The starting design was a nanobody that lay across helices and a neighbouring loop of its target, a rosid cytokinin riboside 5'-monophosphate phosphoribohydrolase.

Target sequence: MGDDGEMIIKHVHPLNSRFKRVCVFCGSSSGKRNCYREAAVELARELVSRRLDLVYGGGSIGLMGLVSREVHNGGGHVIGIIPKTLMRKEITGETVGEVRPVADMHQRKAEMARHSDCFIALPGGYGTLEELLEVITWAQLGIHDKPVGLLNVHGYYNSLLSFIDKAVDDGFIMPSQRSIIVSAPNAKELVQKLEEYVPVHDGVVAKAKWEAAQMELNASLQTEFYR

Starting nanobody: QVQLQESGGGLVQAGDSLRLSCAASGRTSRINAVGWFRQAPGKEREFVAGILLIYDSTHYADFVKGRFTISRDNVKNTVYLQMNSLKPEDTAVYYCAAAKKIGNGHEPSDYDYWGQGTQVTVSS

Folding the sequences together gives this model.
């Protein structure tokens, strides 16, 4: 009989994530490529497996609808935050989970951030980019220390990341603040990076010092010009 | 180095209204959220209302049921709690709290600075 009668017990993930709720920004369309839809499903399953609740924009269409249904059907909690004026446009079928109406888009973004411990952007259009860049800017300004992740499916965000790197090189973004964004090509890797993220302390002081150094450089260049 | 001072508490009758004020002083430019909590004798401190200084986004505990309104005056660095239709169960010490970082805002641990509290007593 020996030990041969025992099943191999698979290791399970610890139930103690530092996060309880993850905010997902994503498009109201599903995009052209199957990999966008596949990434949304993969992210939803990763959230469920880690027992993380979903906070999202509350729509029933596109990647929003896909990720919310997959989390809900997998037994995870879903909190949708939607402006009253957009409910007819973004909800064209049954919603899942909890629906929290708010007055406008500003309140939508504020409530999504308040409810969430970190942020993930899936592929999307202008609305997704606007929401993404706002939470990055809030981290830059010290409004929150919550991690911001970019799920870079099929290189979708490569051009954005290149532009941000150019902004760092050209002195519009501090090098230390480039690290506000983490990115990965898949959900499992991205969530791991978010769990390991350590925010920059004293970011306000570091920004002030960096800005002063830029002013001194500009003054030095101006002086040399007139020599 | 942020100081919070509550005012406006007192004794009122059921059905009355009160407006609590929370005046902030010191290095207030780093504050991004303000909340009101209350503590009745023998109970835990519980969330009442909160406001994020970004977009003045407000949120409330379920028991408020539209009776209370949080607002702010950024010129005076003051946050208000307008309490209408007061009930005896609203009797508590009311605390103002402020946070440097946005959190969920419903837990005392989400806040960095606290006032000393103001007593609100609602008689039947």
């Amino acid at each position: 009989m020996g030990d041969d009668g025992e099943m191999i017990i698979k290791h399970v993930h610890p139930l103690n994530s530092r996060f309880k709720r993850v905010c997902v920004f994503c498009g109201s369309s599903s995009g052209k490529r199957n990999c966008y839809r596949e990434a949304a499903v993969e992210l939803a399953r990763e959230l469920v497996s880690r027992r993380l609740d979903l906070v999202y924009g509350g729509g029933s269409i596109g990647l929003m609808g896909l990720v919310s249904r997959e989390v809900h059907n997998g037994g995870g909690h879903v909190i949708g935050i939607i402006p009253k004026t957009l409910m007819r446009k973004e909800i064209t079928g049954e919603t899942v989970g909890e629906v929290r109406p708010v007055a406008d888009m500003h309140q939508r973004k504020a409530e999504m951030a308040r409810h969430s411990d970190c942020f993930i952007a899936l592929p999307g259009g202008y609305g997704t980019l606007e929401e993404l860049l706002e939470v990055i800017t809030w981290a830059q300004l010290g409004i929150h220390d919550k991690p911001v992740g970019l799920l870079n499916v099929h290189g979708y965000y490569n051009s954005l990341l290149s532009f941000i790197d150019k902004a760092v090189d050209d002195g519009f973004i501090m090098p230390s603040q480039r690290s506000i964004i983490v990115s990965a090509p898949n959900a499992k890797e991205l969530v791991q990076k978010l769990e390991e993220y350590v925010p920059v302390h004293d970011g306000v002081v570091a920004k002030a010092k960096w800005e002063a150094a830029q002013m001194e450089l500009n003054a030095s260049l101006q002086t040399e010009f007139y020599r | 180095q942020v100081q919070l001072q509550e005012s406006g508490g007192g004794l009122v009758q059921a059905g009355d209204s009160l407006r609590l004020s929370c005046a902030a002083s010191g290095r207030t430019s780093r504050i991004n959220a303000v909340g009101w909590f209350r503590q009745a004798p023998g109970k835990e401190r519980e969330f009442v209302a909160g406001i994020l200084l970004i977009y003045d986004s407000t949120h409330y505990a379920d028991f408020v049921k539209g009776r209370f309104t949080i607002s702010r005056d950024n010129v005076k660095n003051t946050v208000y709690l307008q309490m209408n239709s007061l009930k005896p169960e609203d009797t508590a010490v009311y605390y103002c709290a402020a946070a440097k970082k946005i959190g969920n805002g419903h837990e005392p641990s989400d806040y960095d600075y606290w006032g000393q509290g103001t007593q609100v007593t609602v008689s039947s």

Numbering runs sequentially along each chain, not by an antibody scheme. The binder's CDR2 loop rested on the helices, with its Tyr55 against target His106, Glu134 and Trp138. CDR3 followed the target loop from Gly142 to Asp145 and also reached target Arg114. Every structure and outcome here was computed, and none was tested in the laboratory.

The first design changed binder serine 57 to tryptophan, lysine 101 to serine and glycine 103 to serine. Ser57 had hydrogen-bonded to target Gln107, Lys101 had formed a salt bridge with target Asp145, and Gly103 had made little contact. Predicted binding was far worse, with no reliable placement on the target. Added bulk or lost polar contacts may have been responsible. The start remained the baseline, the design on which further edits were made.

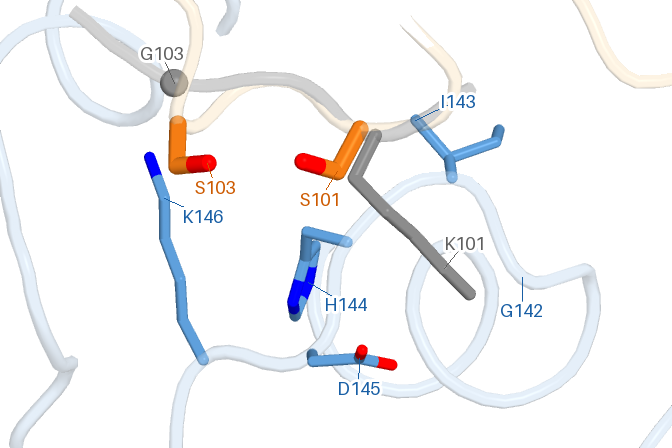
Lysine 101 and glycine 103 to serine, overlaid on the baseline pose near target Gly142 to Lys146, with old side chains gray, new ones orange and target residues blue. In every panel, a dashed line is a polar contact in that particular model; the text counts only contacts that most of the models share.

Next came isoleucine 54 to lysine, aspartate 56 to serine and threonine 58 to asparagine. Ile54 had rested against target Trp138 and Ile143, while the others only grazed the surface. This was expected to be a much weaker binder, and its pose was uncertain. Burying a charge against nonpolar side chains was plausibly costly.

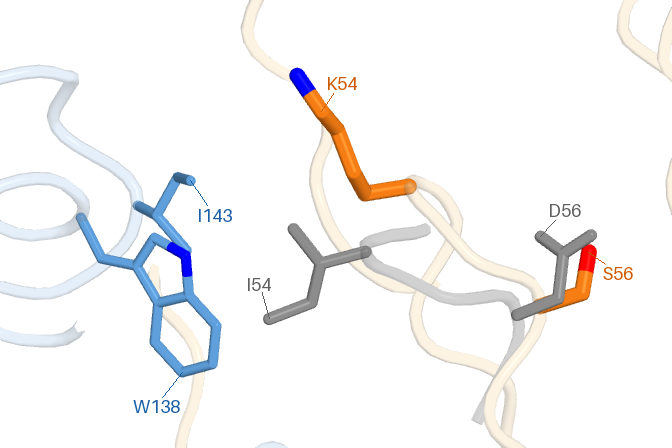
Isoleucine 54 to lysine and aspartate 56 to serine, overlaid near target Trp138 and Ile143.

Another design combined tyrosine 55 to phenylalanine, binder histidine 106 to glutamate and serine 109 to glutamate. The tyrosine had hydrogen-bonded to target Glu134 and the histidine to target Arg114; the serine had no lasting partner. The edits were predicted to impair binding severely, leaving no dependable pose. Phenylalanine keeps the ring but lacks the hydroxyl that can bond to Glu134, one possible cause.

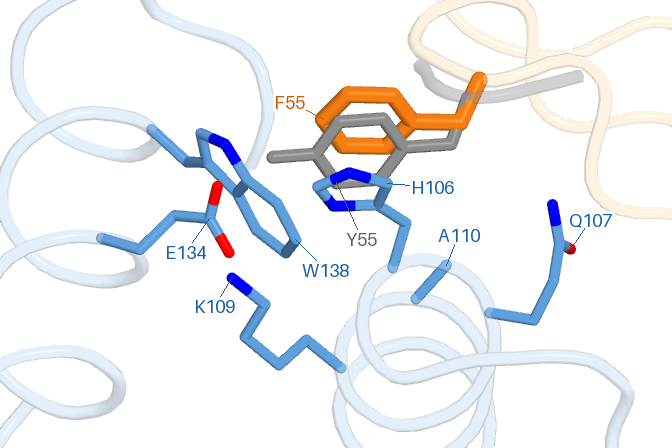
Tyrosine 55 to phenylalanine, overlaid near target His106, Glu134 and Trp138.

Tyrosine 55 to serine came with aspartate 56 to asparagine and lysine 101 to glutamine. The old residues had, respectively, leaned on target Trp138, brushed Gln107 and paired with Asp145. Modelled binding fell sharply, and no clear pose emerged. Losing aromatic packing and a salt bridge together probably loosened both loops.

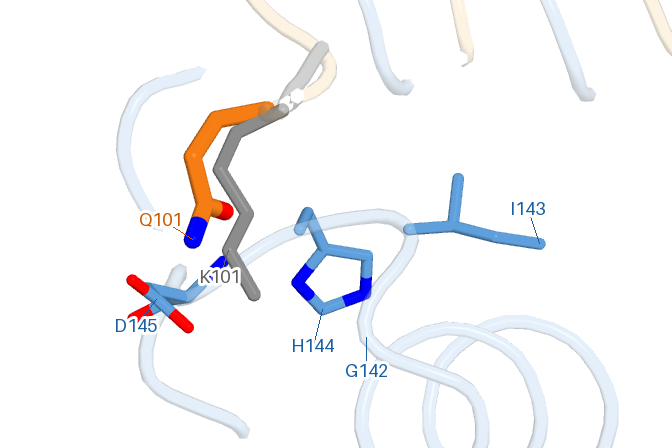
Lysine 101 to glutamine, overlaid near target Gly142 to Asp145.

The following edits were isoleucine 54 to leucine, aspartate 56 to alanine and lysine 100 to glycine. Only Ile54 had made substantial contact, with target Trp138 and Ile143. The design was predicted to bind far worse and could not be placed reliably. Leucine's different branching may have fitted poorly, or glycine may have made CDR3 too flexible.

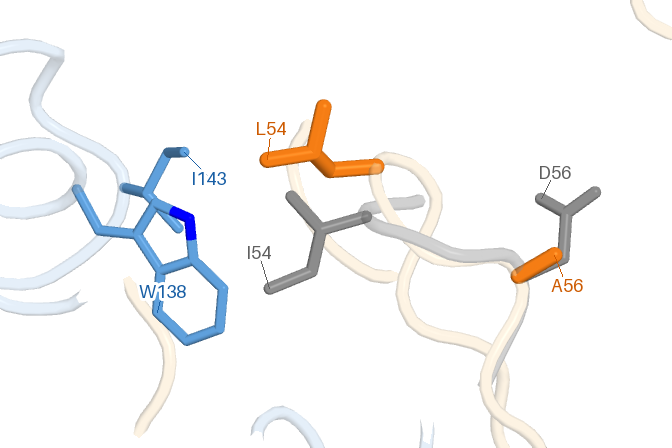
Isoleucine 54 to leucine and aspartate 56 to alanine, overlaid near target Trp138 and Ile143.

Asparagine 32 to glycine, tyrosine 55 to phenylalanine and binder histidine 106 to aspartate altered partners of target Ile143, Glu134 and Arg114, respectively. A much weaker binder was expected, with no trustworthy pose. Both phenylalanine designs also replaced the histidine, so the missing hydroxyl could not be blamed alone.

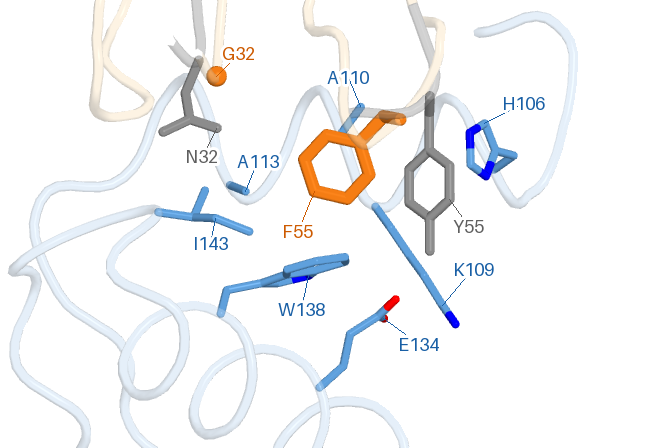
Tyrosine 55 to phenylalanine and asparagine 32 to glycine, with target Glu134, Trp138 and Ile143.

Then came leucine 52 to glutamate, tyrosine 55 to arginine and glycine 103 to alanine. Leu52 had lain against target Ala110 and Arg114, Tyr55 against target Trp138, and Gly103 at the margin. Predicted binding dropped steeply, and the pose was unresolved. Charged side chains probably substituted poorly for the packing of leucine and tyrosine.

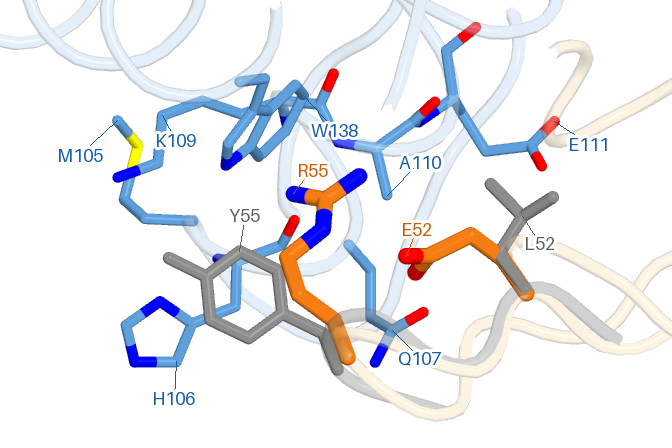
Tyrosine 55 to arginine and leucine 52 to glutamate, overlaid near target His106, Ala110 and Trp138.

The next design carried threonine 58 to glutamate, glycine 103 to arginine and asparagine 104 to aspartate. Thr58 and Gly103 had skimmed the target, and the backbone of Asn104 had hydrogen-bonded to target Arg114. These edits were predicted to improve binding, and all three entered the baseline. Asp104 formed salt bridges with target Arg21 and Arg114 and a hydrogen bond with target His115. Arg103 took over the bridge to target Asp145 from binder Lys101, while Glu58 stayed peripheral. Matching charges in CDR3 likely helped, although no edit was tested alone.

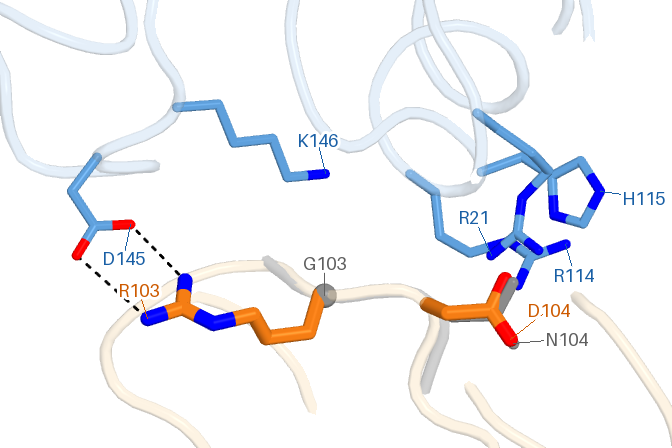
Asparagine 104 to aspartate and glycine 103 to arginine, with target Arg21, Arg114, His115 and Asp145.

On this baseline, tyrosine 55 to histidine joined lysine 100 to arginine and aspartate 104 to glycine. Tyr55 had met the target helices, Lys100 had grazed the target loop, and Asp104 had paired with target Arg21 and Arg114. Binding was predicted to be much poorer, without a settled pose. A smaller ring and a missing carboxylate could each have contributed.

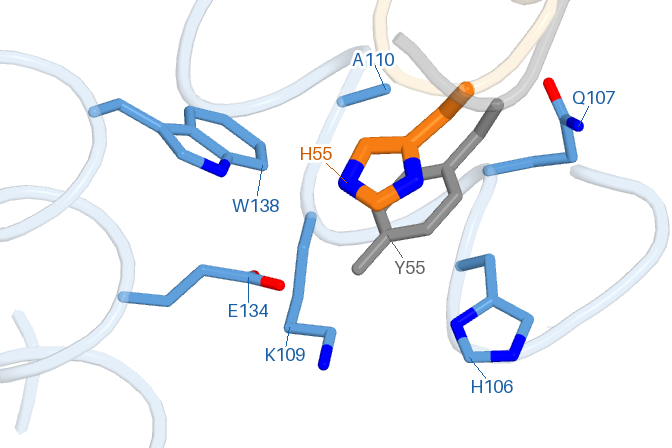
Tyrosine 55 to histidine, overlaid near target His106, Glu134 and Trp138.

Asparagine 32 to histidine and isoleucine 102 to phenylalanine changed neighbours of target Ile143, while aspartate 104 to asparagine changed the partner of target Arg21 and Arg114. The design was predicted to bind far worse. His32 still touched target Ile143, and Phe102 gained contact with target Trp138 and His144, but Asn104 kept only a backbone hydrogen bond to target Arg114. The extra packing apparently could not make up for the lost salt bridges.

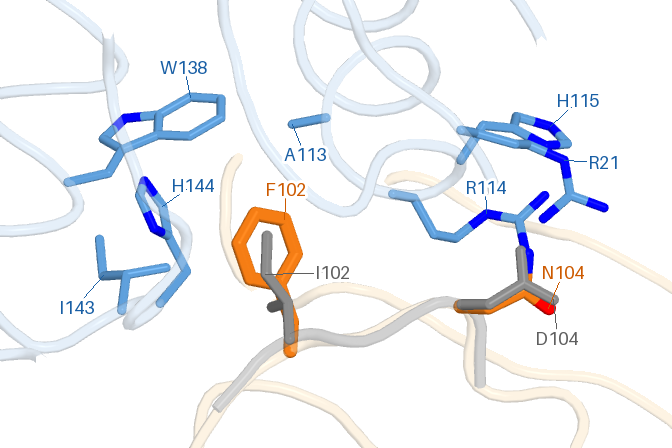
Isoleucine 102 to phenylalanine and aspartate 104 to asparagine, with target Arg21, Arg114, Trp138 and Ile143.

Arginine 30 to glutamine, serine 57 to histidine and lysine 100 to threonine followed. Ser57 had hydrogen-bonded to target Gln107, whereas the others had made little or no contact. This was expected to be a stronger binder and became the baseline. His57 kept that bond, added one to target Glu111 and nestled against both residues and target Ala110, which binder Leu52 no longer touched. Gln30 and Thr100 gained no contacts, so histidine, a ring able both to pack and to hydrogen-bond, was a plausible but unproven contributor.

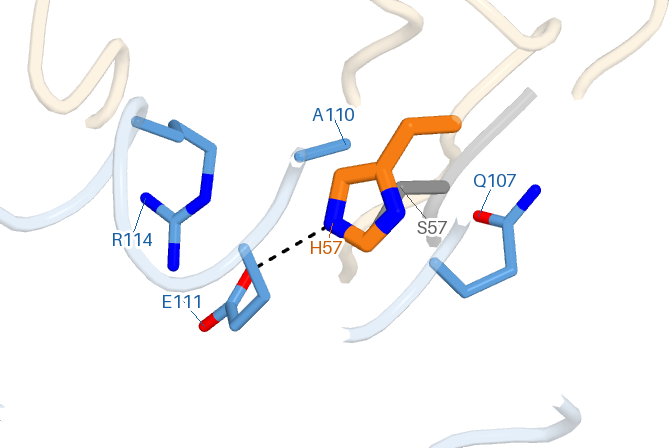
Serine 57 to histidine, with target Gln107, Ala110 and Glu111.

Leucine 52 to valine, tyrosine 55 to serine and lysine 101 to glutamine replaced residues resting on target Arg114, Trp138 and His144, respectively. The combination was predicted to impair binding greatly and gave no convincing pose. The shorter side chains may have left gaps.

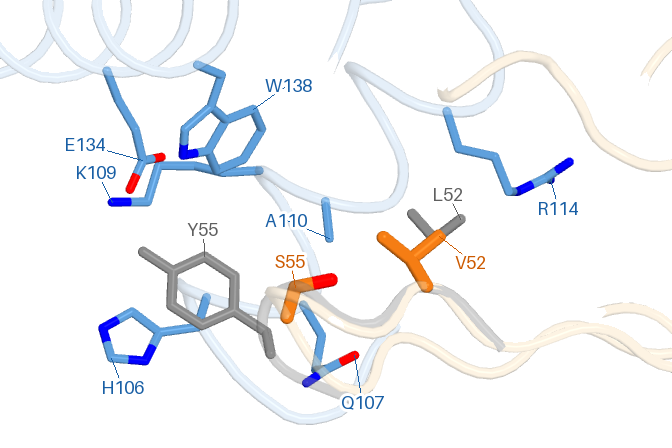
Tyrosine 55 to serine and leucine 52 to valine, overlaid near target Arg114, Glu134 and Trp138.

Serine 29 to aspartate accompanied tyrosine 55 to lysine and aspartate 104 to glycine. Ser29 had lacked a regular partner, Tyr55 had bonded to target Glu134, and Asp104 to the target arginines. Expected binding was far weaker, and the placement doubtful. Lysine could in principle pair with Glu134, but that seemingly did not offset losing the ring and the salt bridges.

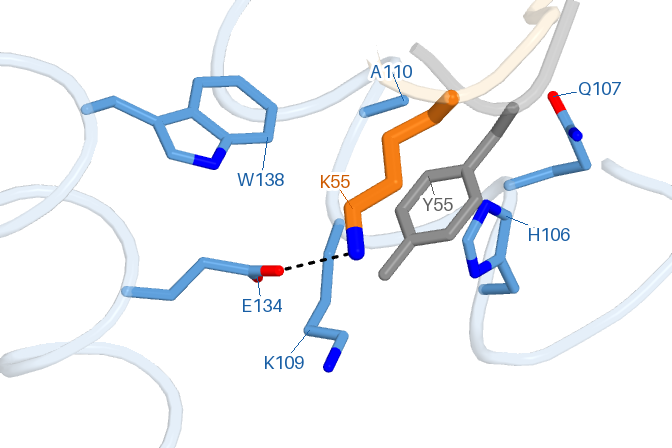
Tyrosine 55 to lysine, with target His106, Glu134 and Trp138.

A further design changed leucine 53 to glycine, tyrosine 55 to proline and arginine 103 to histidine. Leu53 had made no stable contact, the Tyr55 backbone had bonded to target Gln107, and Arg103 had paired with target Asp145. It was predicted to bind much worse, with no definite pose. Glycine and proline may have reshaped CDR2, and mostly neutral histidine is a poor salt-bridge partner.

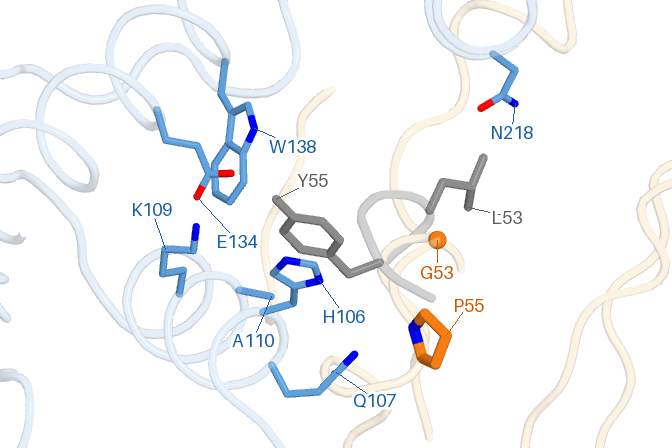
Tyrosine 55 to proline and leucine 53 to glycine, overlaid near target Gln107, Glu134 and Trp138.

Asparagine 32 to isoleucine came with leucine 52 to phenylalanine and aspartate 104 to serine. Asn32 had touched target Ile143, and the others target Arg114. A large loss of binding was predicted, and the pose was unreliable. Serine lacks the charge that complemented the target arginines, and phenylalanine may have crowded the helix.

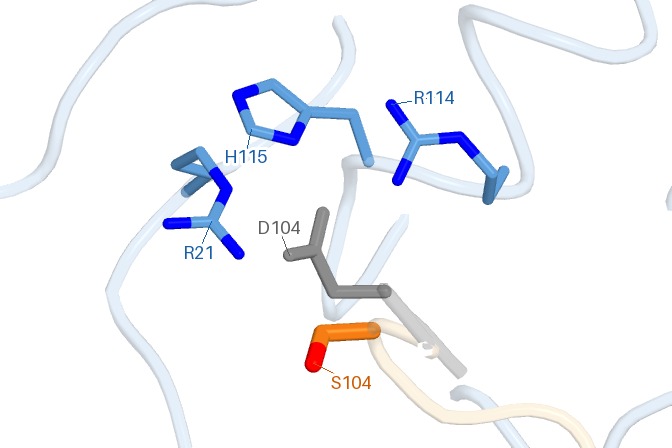
Aspartate 104 to serine, overlaid near target Arg21, Arg114 and His115.

The best design overall carried Gln30, His57, Glu58, Thr100, Arg103 and Asp104. It was predicted to bind far better than the start, through a confidently modelled interface.

Final nanobody: QVQLQESGGGLVQAGDSLRLSCAASGRTSQINAVGWFRQAPGKEREFVAGILLIYDHEHYADFVKGRFTISRDNVKNTVYLQMNSLKPEDTAVYYCAAATKIRDGHEPSDYDYWGQGTQVTVSS

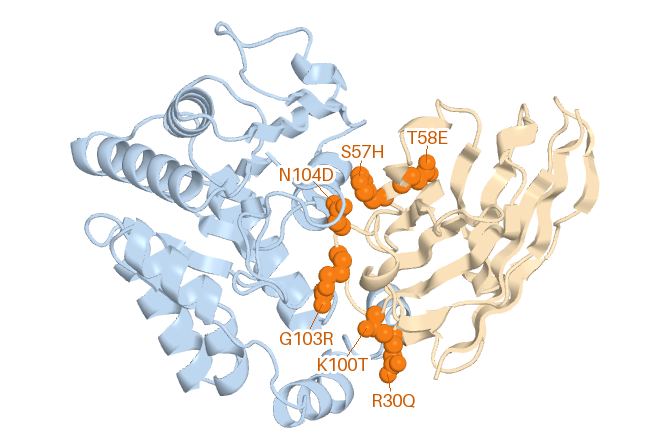
The final complex, with the target pale blue, the binder pale orange and side chains that differ from the start as orange spheres.

Against this target, the predictions favored a CDR2 combining packing with hydrogen bonds: Tyr55 against target His106, Glu134 and Trp138, His57 beside target Gln107 and Glu111, and nonpolar Leu52 and Ile54. In CDR3 they favored Lys101 and Ile102 along the target loop, positive Arg103 facing target Asp145, and negative Asp104 facing target Arg21 and Arg114. They argued against replacing binder Tyr55, disturbing Leu52 or Ile54, or removing the charge of Asp104, though each such edit was only seen alongside others. Both predicted gains kept the packed core and added polar contacts at lightly engaged positions.